# Editing a nanobody against an Entotheonella toxin

The target is a toxin from Entotheonella.

Target sequence: MRLDYSYDDQKGAELRQRRNVGFEDVVRVFFKTHYWELRNDNPEQYLAIGELDDHFWSIVYEEWEDELGELLWLITFWPSTPREVERYYKYVYGE

Starting nanobody, numbered sequentially along the chain: QVQLQESGGGLVQAGGSLRLSCAASGTISSRDVMGWYRQAPGKQREWVAGIFSSGRTYYADFVKGRFTISRDNAKNTVFLQMNSLKPEDTAVYYCNRVRLSPSDPDDPWGKGTQVTVSS

Predicted structure:
């Protein structure tokens, strides 16, 4: 009985090398107030936007379910663009 | 909807320790992700620590190894062990379930428990 996350190891290594942070760091966004939206519906993929230590991160993920519970499959992340940060503020603080 | 009750706060000198507890009035699934949050006067509520259903734990950078989140599934209770407390840790502390899916309902915040750290 578990709710957790996972990601492709090679992608994780590439992102950690390039951005000096990894999936295991940015997943903390999900504990904080964050904005999310449907990014794609075949397959279903979501974009989450949230702040972590004065930086905004955009994370693409899918929701998976197995016998042990829900699993967040993390696909990629990047430093949020100004437009993405604007969407976060509009959602969190109103229009 | 689950109602949560925080306890264990109090007045403590800098360098001291406190153990906070979060009890649920309903059944919290062992699959729920839980978090601790705090709010100081005049500031926005901020995340402190989180625990996934797998037992993986995460902390805000300001914690710097001083706090430990844990859970006791048999008692439906989540804990925050706070060591090496500093005056800037003074705040009302809250627990809540973490929303990981757009379809998850928001739970209301509890009253929290006051932690006051004197210098």
């Amino acid at each position: 009985m578990r709710l957790d996350y996972s990601y492709d190891d090679q992608k994780g290594a590439e992102l950690r090398q390039r951005r000096n942070v990894g999936f295991e760091d940015v997943v903390r966004v999900f504990f904080k107030t964050h904005y999310w939206e449907l990014r794609n519906d075949n397959p279903e993929q979501y974009l989450a936007i949230g702040e972590l230590d004065d930086h905004f991160w955009s994370i693409v993920y899918e929701e998976w379910e197995d016998e042990l519970g829900e699993l967040l499959w993390l696909i990629t992340f990047w430093p949020s663009t100004p437009r993405e940060v604007e969407r976060y503020y509009k959602y969190v603080y109103g229009e | 909807q689950v109602q949560l009750q925080e306890s264990g706060g109090g007045l403590v000198q800098a360098g001291g320790s406190l153990r906070l507890s979060c009890a649920a009035s309903g059944t919290i699934s062992s699959r729920d992700v839980m978090g601790w949050y705090r709010q100081a006067p005049g500031k926005q509520r901020e995340w402190v620590a989180g625990i996934f259903s797998s037992g993986r734990t995460y902390y805000a950078d300001f914690v710097k190894g001083r706090f430990t989140i844990s859970r006791d599934n048999a008692k439906n209770t989540v804990f925050l062990q706070m060591n090496s407390l500093k005056p800037e840790d003074t705040a009302v502390y809250y627990c809540n379930r973490v929303r990981l899916s757009p379809s998850d309902p928001d739970d209301p915040w509890g009253k929290g428990t006051q932690v006051t750290v004197s210098s």

The structures here are computed rather than measured, so read every effect on binding as a prediction.

## 1. G50D and Y58K

In the binder's CDR2 loop, G50 grazes target F31, while Y58 hydrogen-bonds to target Y5 and lies against Y5, V27, R28 and F31. What happens when both become charged?

The design comes out behind in the prediction, with no reliable pose. Charges may be costly beside the hydrophobic F31.

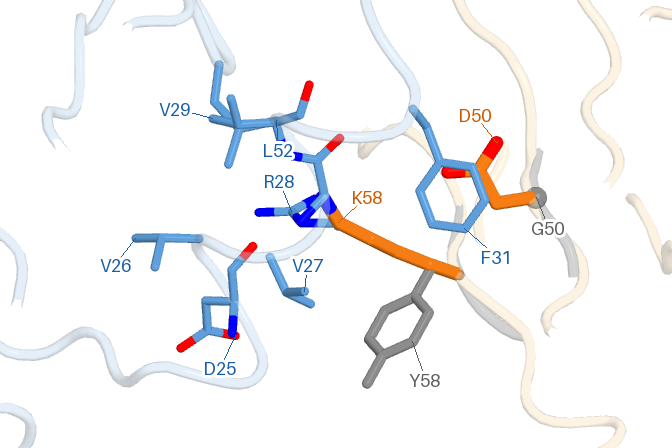
G50D and Y58K on the earlier pose near target V27, R28 and F31, with old side chains gray, new ones orange and target residues blue. Only one of the repeated predictions is pictured each time, with dashes for its possible hydrogen bonds; some don't hold up in repeat predictions, and the text doesn't count them.

## 2. F52Y and S101D

Binder F52 rests against target D4, Y5 and F31, and S101 in CDR3 hydrogen-bonds to target E63. How will an added hydroxyl and an acid fare?

They come out behind, and the binder's placement is uncertain. The hydroxyl may be hard to bury, or the aspartate may repel E63.

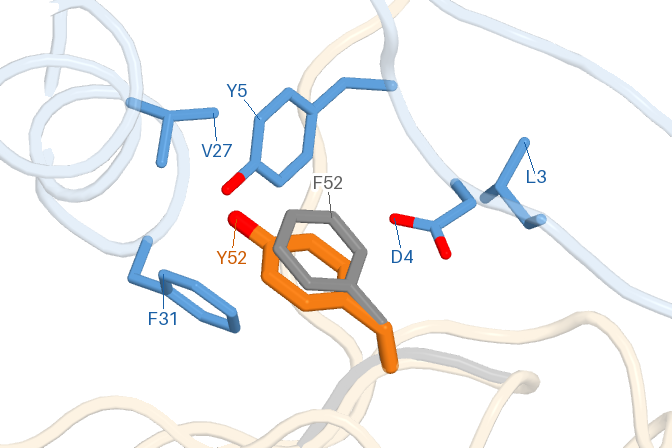
F52Y on the earlier pose, near target D4, Y5 and F31.

## 3. R99Y and L100M

In CDR3, R99 skims target F30, H34 and W36, while L100 meets target F30 and L72. Do tyrosine and methionine suit this largely aromatic patch?

The prediction puts them behind. Without a dependable pose, there are no contacts to explain why.

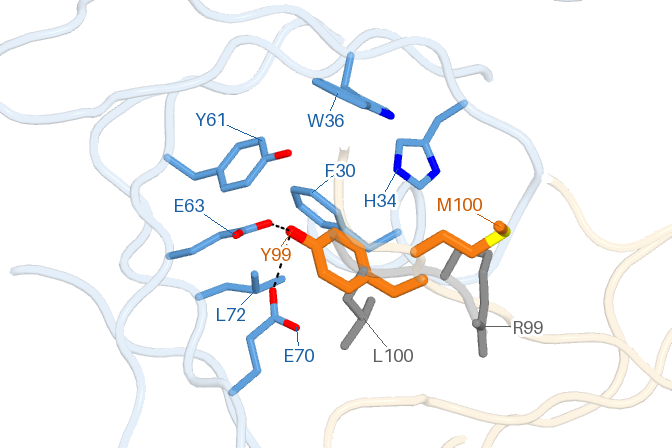
R99Y and L100M with target F30, H34, W36 and L72.

## 4. S30T and F52Y

S30 in CDR1 has no lasting target contact. What if threonine there accompanies tyrosine in place of F52, the binder's ring against target D4, Y5 and F31?

This design falls behind, with no clear pose. Suspicion rests on the recurring F52Y, though it has not been tested alone.

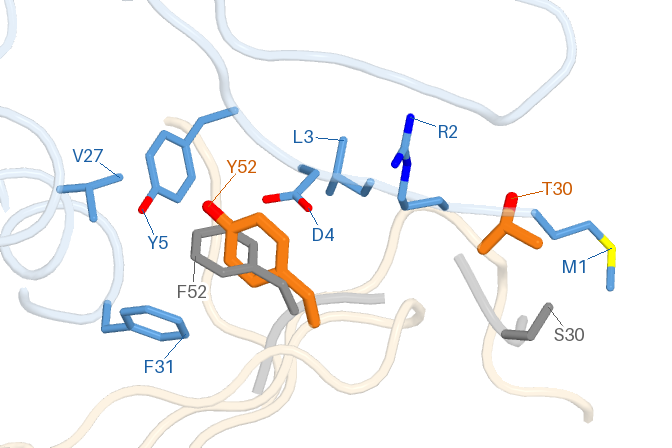
S30T and F52Y on the earlier pose, with target D4, Y5 and F31.

## 5. S53Q and S54F

In CDR2, S53 touches target R2 and hydrogen-bonds to the L3 backbone, while S54 hydrogen-bonds to target D4. Is there room for larger side chains?

The prediction is about level, so the edits are not kept. Binder Q53 hydrogen-bonds to the backbone of target L68, and binder F54 lies against target R2, D4 and L68. Both bond to D4 through their backbones, which may explain the tolerance.

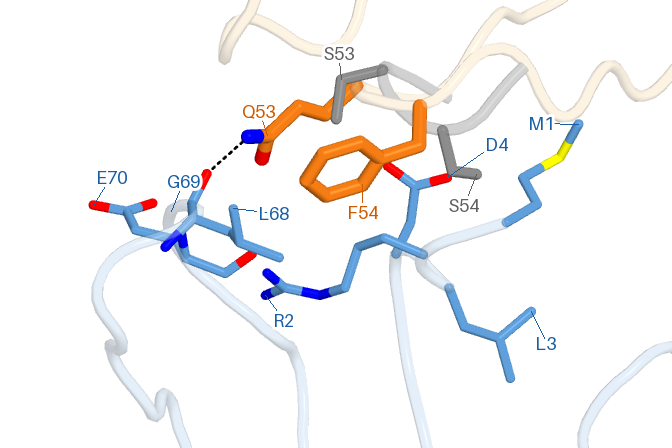
S53Q and S54F with target R2, D4 and L68.

## 6. F52K and V98G

Binder F52 and V98, in CDR3, both press on target F31. What follows if one becomes charged and the other loses its side chain?

The pair comes out behind, lacking a trustworthy pose. Either edit could strip hydrophobic cover from F31.

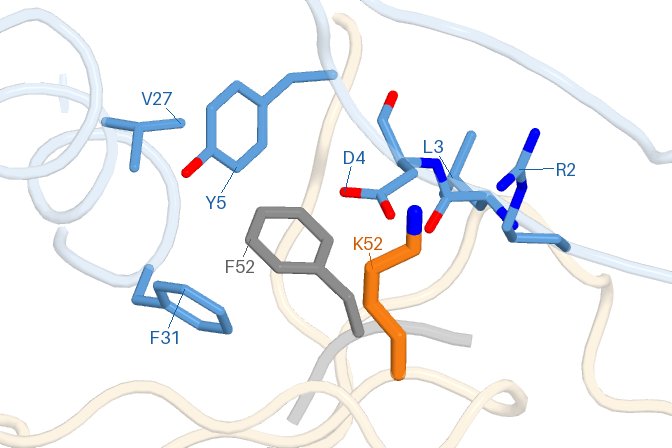
F52K on the earlier pose, near target Y5, V27 and F31.

## 7. V33A and M34I

In CDR1, V33 sits against target F31, which M34 only brushes. Does reshaping this nonpolar pair matter?

The prediction hardly moves, and the starting sequence remains the working design. Binder A33 now meets target L3, and binder F52 reaches target V27, perhaps offsetting the lost valine contact.

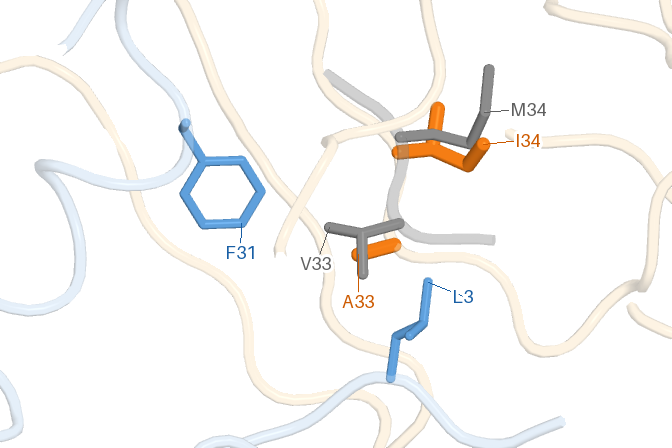
V33A and M34I with target L3 and F31.

## 8. F52K and P102N

Binder F52 lies against target D4, Y5 and F31, and P102 in CDR3 against target W36 and Y46. Can polar residues take their places?

The design lands behind, with its pose unresolved. Both edits remove a nonpolar ring from aromatic neighbors, so either might be responsible.

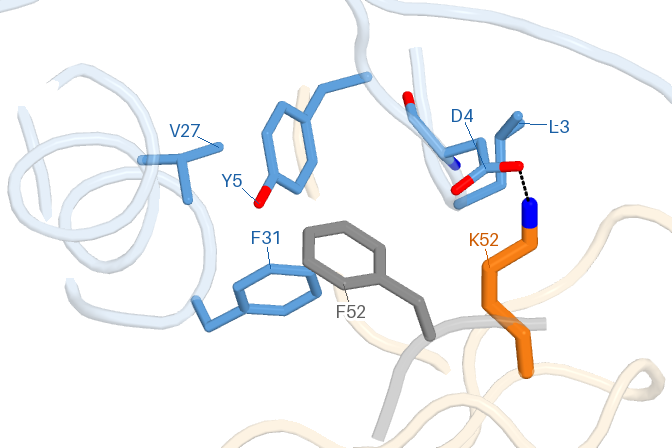
F52K with target D4, Y5 and F31.

## 9. Y58W and Y59R

Binder Y58 spans target Y5, V27, R28 and F31, while binder Y59 just reaches R28. What do a bigger ring and a positive charge bring?

They come out behind, and no convincing pose emerges. Tryptophan may crowd the site, or arginine may repel R28.

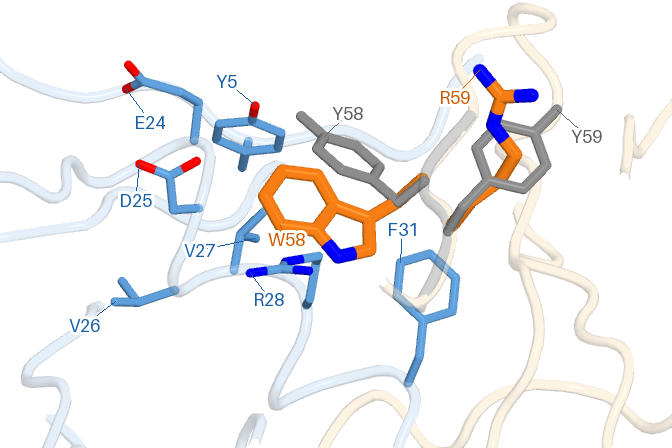
Y58W and Y59R on the earlier pose, near target Y5, V27 and R28.

## 10. R99Y and P102T

Binder R99 lightly touches target W36, and binder P102 rests on W36 and Y46. How do tyrosine and threonine compare?

The prediction places them behind, without a secure pose. Losing proline might loosen CDR3, but R99Y is also a suspect, having appeared in design 3.

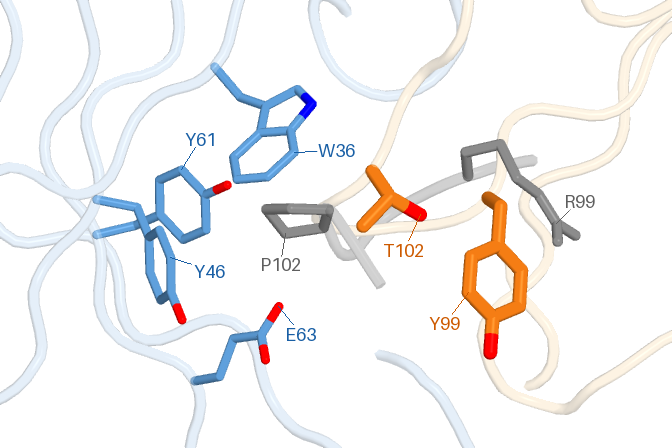
R99Y and P102T with target W36 and Y46.

## 11. V33L and S54R

Binder V33 contacts target F31, and binder S54 bonds to target D4. What about a longer hydrophobe, plus a positive charge near that acid?

This design comes out behind, with no firm pose to show a salt bridge. Leucine may be too bulky, or arginine may sit uneasily near target R2.

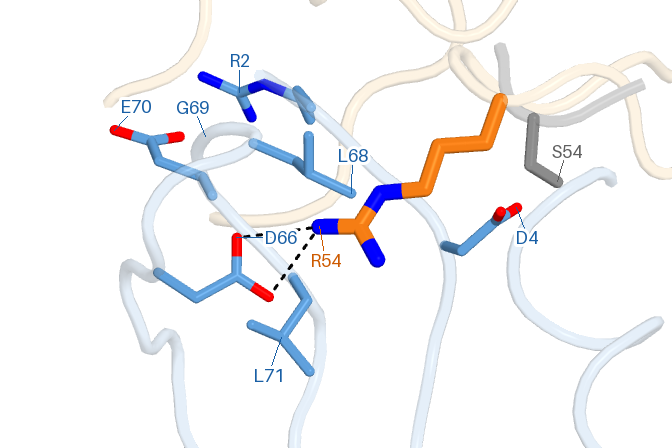
S54R with target R2, D4 and L68.

## 12. V33P and V98P

Binder V33 and V98 meet target F31 from different loops. What happens when both become proline?

The pair comes out ahead in the prediction and becomes the working design. Binder P33 lies against target R2, while P98 keeps the F31 contact and hydrogen-bonds to R2 through its backbone. Binder F52 gains target V27, and binder Y58 leaves F31. Proline restricts the backbone and may steady the loops, though neither edit can be credited alone.

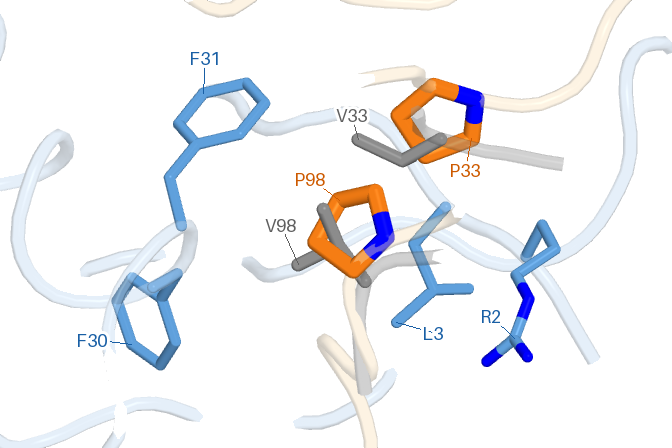
V33P and V98P with target R2 and F31.

## 13. D32W and P98D

D32 in CDR1 grazes target R2, while the new P98 engages target R2 and F31. How do tryptophan and aspartate fare there?

They come out far behind, with no reliable pose. Charge beside F31, a looser CDR3 or tryptophan's bulk could each contribute.

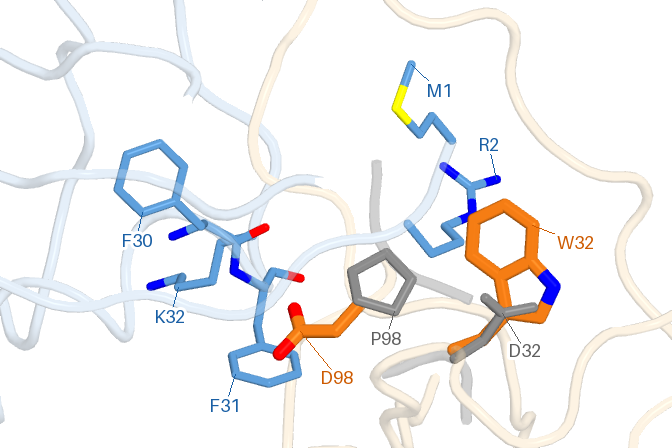
D32W and P98D on the earlier pose, near target R2 and F31.

## 14. S54D and D107L

Binder S54 hydrogen-bonds to target D4, and D107 in CDR3 forms a salt bridge with target R2. What comes of adding one acid and removing another?

The prediction is roughly even, and the working design stays. Binder D54 touches D4 despite their like charges, L107 has no steady partner, and F52 loses contact with D4. These contacts do not explain why the cost is so small.

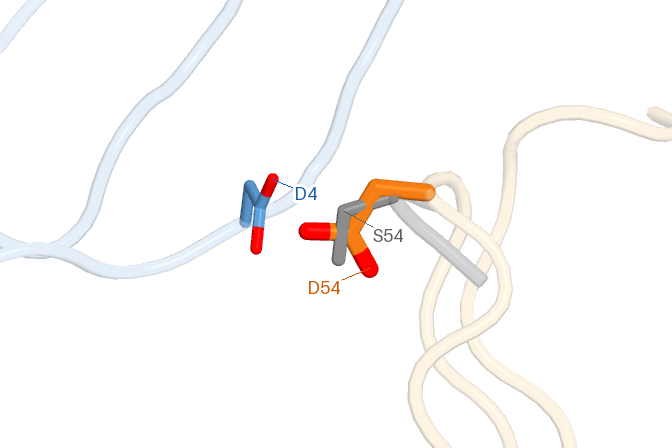
S54D with target D4.

## 15. S54D and Y58A

Binder S54 bonds to target D4, while binder Y58 bonds to target Y5 and now lies against Y5, E24, V27 and R28. What if the aspartate is paired with trimming that tyrosine to alanine?

This design comes out far ahead and becomes the working design. Binder A58 touches only R28, D54 keeps a backbone hydrogen bond to D4, and P102 loses target Y46. The contacts alone do not explain the gain. Less bulk at 58 may let CDR2 settle better, but Y58A is never tested by itself.

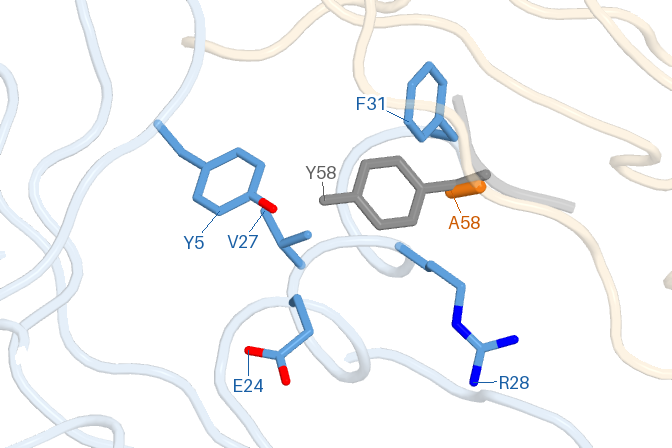
Y58A with target Y5, E24, V27 and R28.

## 16. D32A and P98G

Binder D32 skims target M1 and R2, and binder P98 rests on target F31. What does trimming do here?

The prediction puts it behind. Binder A32 has no steady contact, G98 scarcely reaches F31, and D54 loses its backbone bond to target D4, although S53 gains a bond to D4 and L100 meets target L72. Glycine's flexibility and missing side chain are plausible causes, but D32A may contribute.

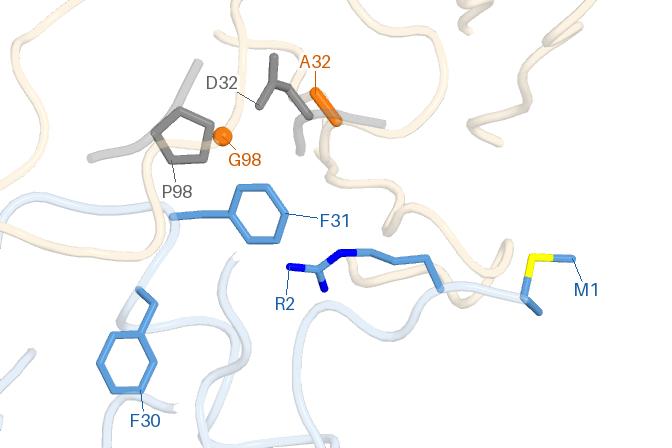
D32A and P98G with target M1, R2 and F31.

## What does this target want from a binder?

Design 15 is the best overall, carrying V33P, S54D, Y58A and V98P. It comes out far ahead of the start in the prediction, with moderate confidence in its modeled interface.

Final sequence: QVQLQESGGGLVQAGGSLRLSCAASGTISSRDPMGWYRQAPGKQREWVAGIFSDGRTAYADFVKGRFTISRDNAKNTVFLQMNSLKPEDTAVYYCNRPRLSPSDPDDPWGKGTQVTVSS

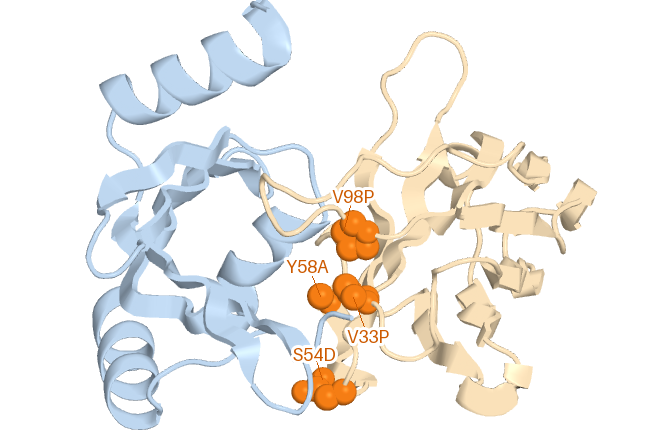
The final complex, with the target pale blue, the binder pale orange and the side chains changed from the start as orange spheres.

The predictions favor nonpolar cover for target F31, supplied by binder W47, F52 and P98, with Y37 hydrogen-bonding to its backbone. Binder L100 and P102 extend that cover to target F30 and W36. Polar groups serve elsewhere: binder S53, D54 and R56 hydrogen-bond along target L3 to Y5, and binder D61 forms a salt bridge with target R28.

They also favor prolines at binder positions 33 and 98 together, and a small residue at 58 paired with aspartate at 54. They argue against tyrosine or lysine at 52, lysine or tryptophan at 58, glycine or aspartate at 98, tyrosine at 99, and polar replacements for P102. Each of those cautions rests on paired edits, so the blame on any single residue is an inference.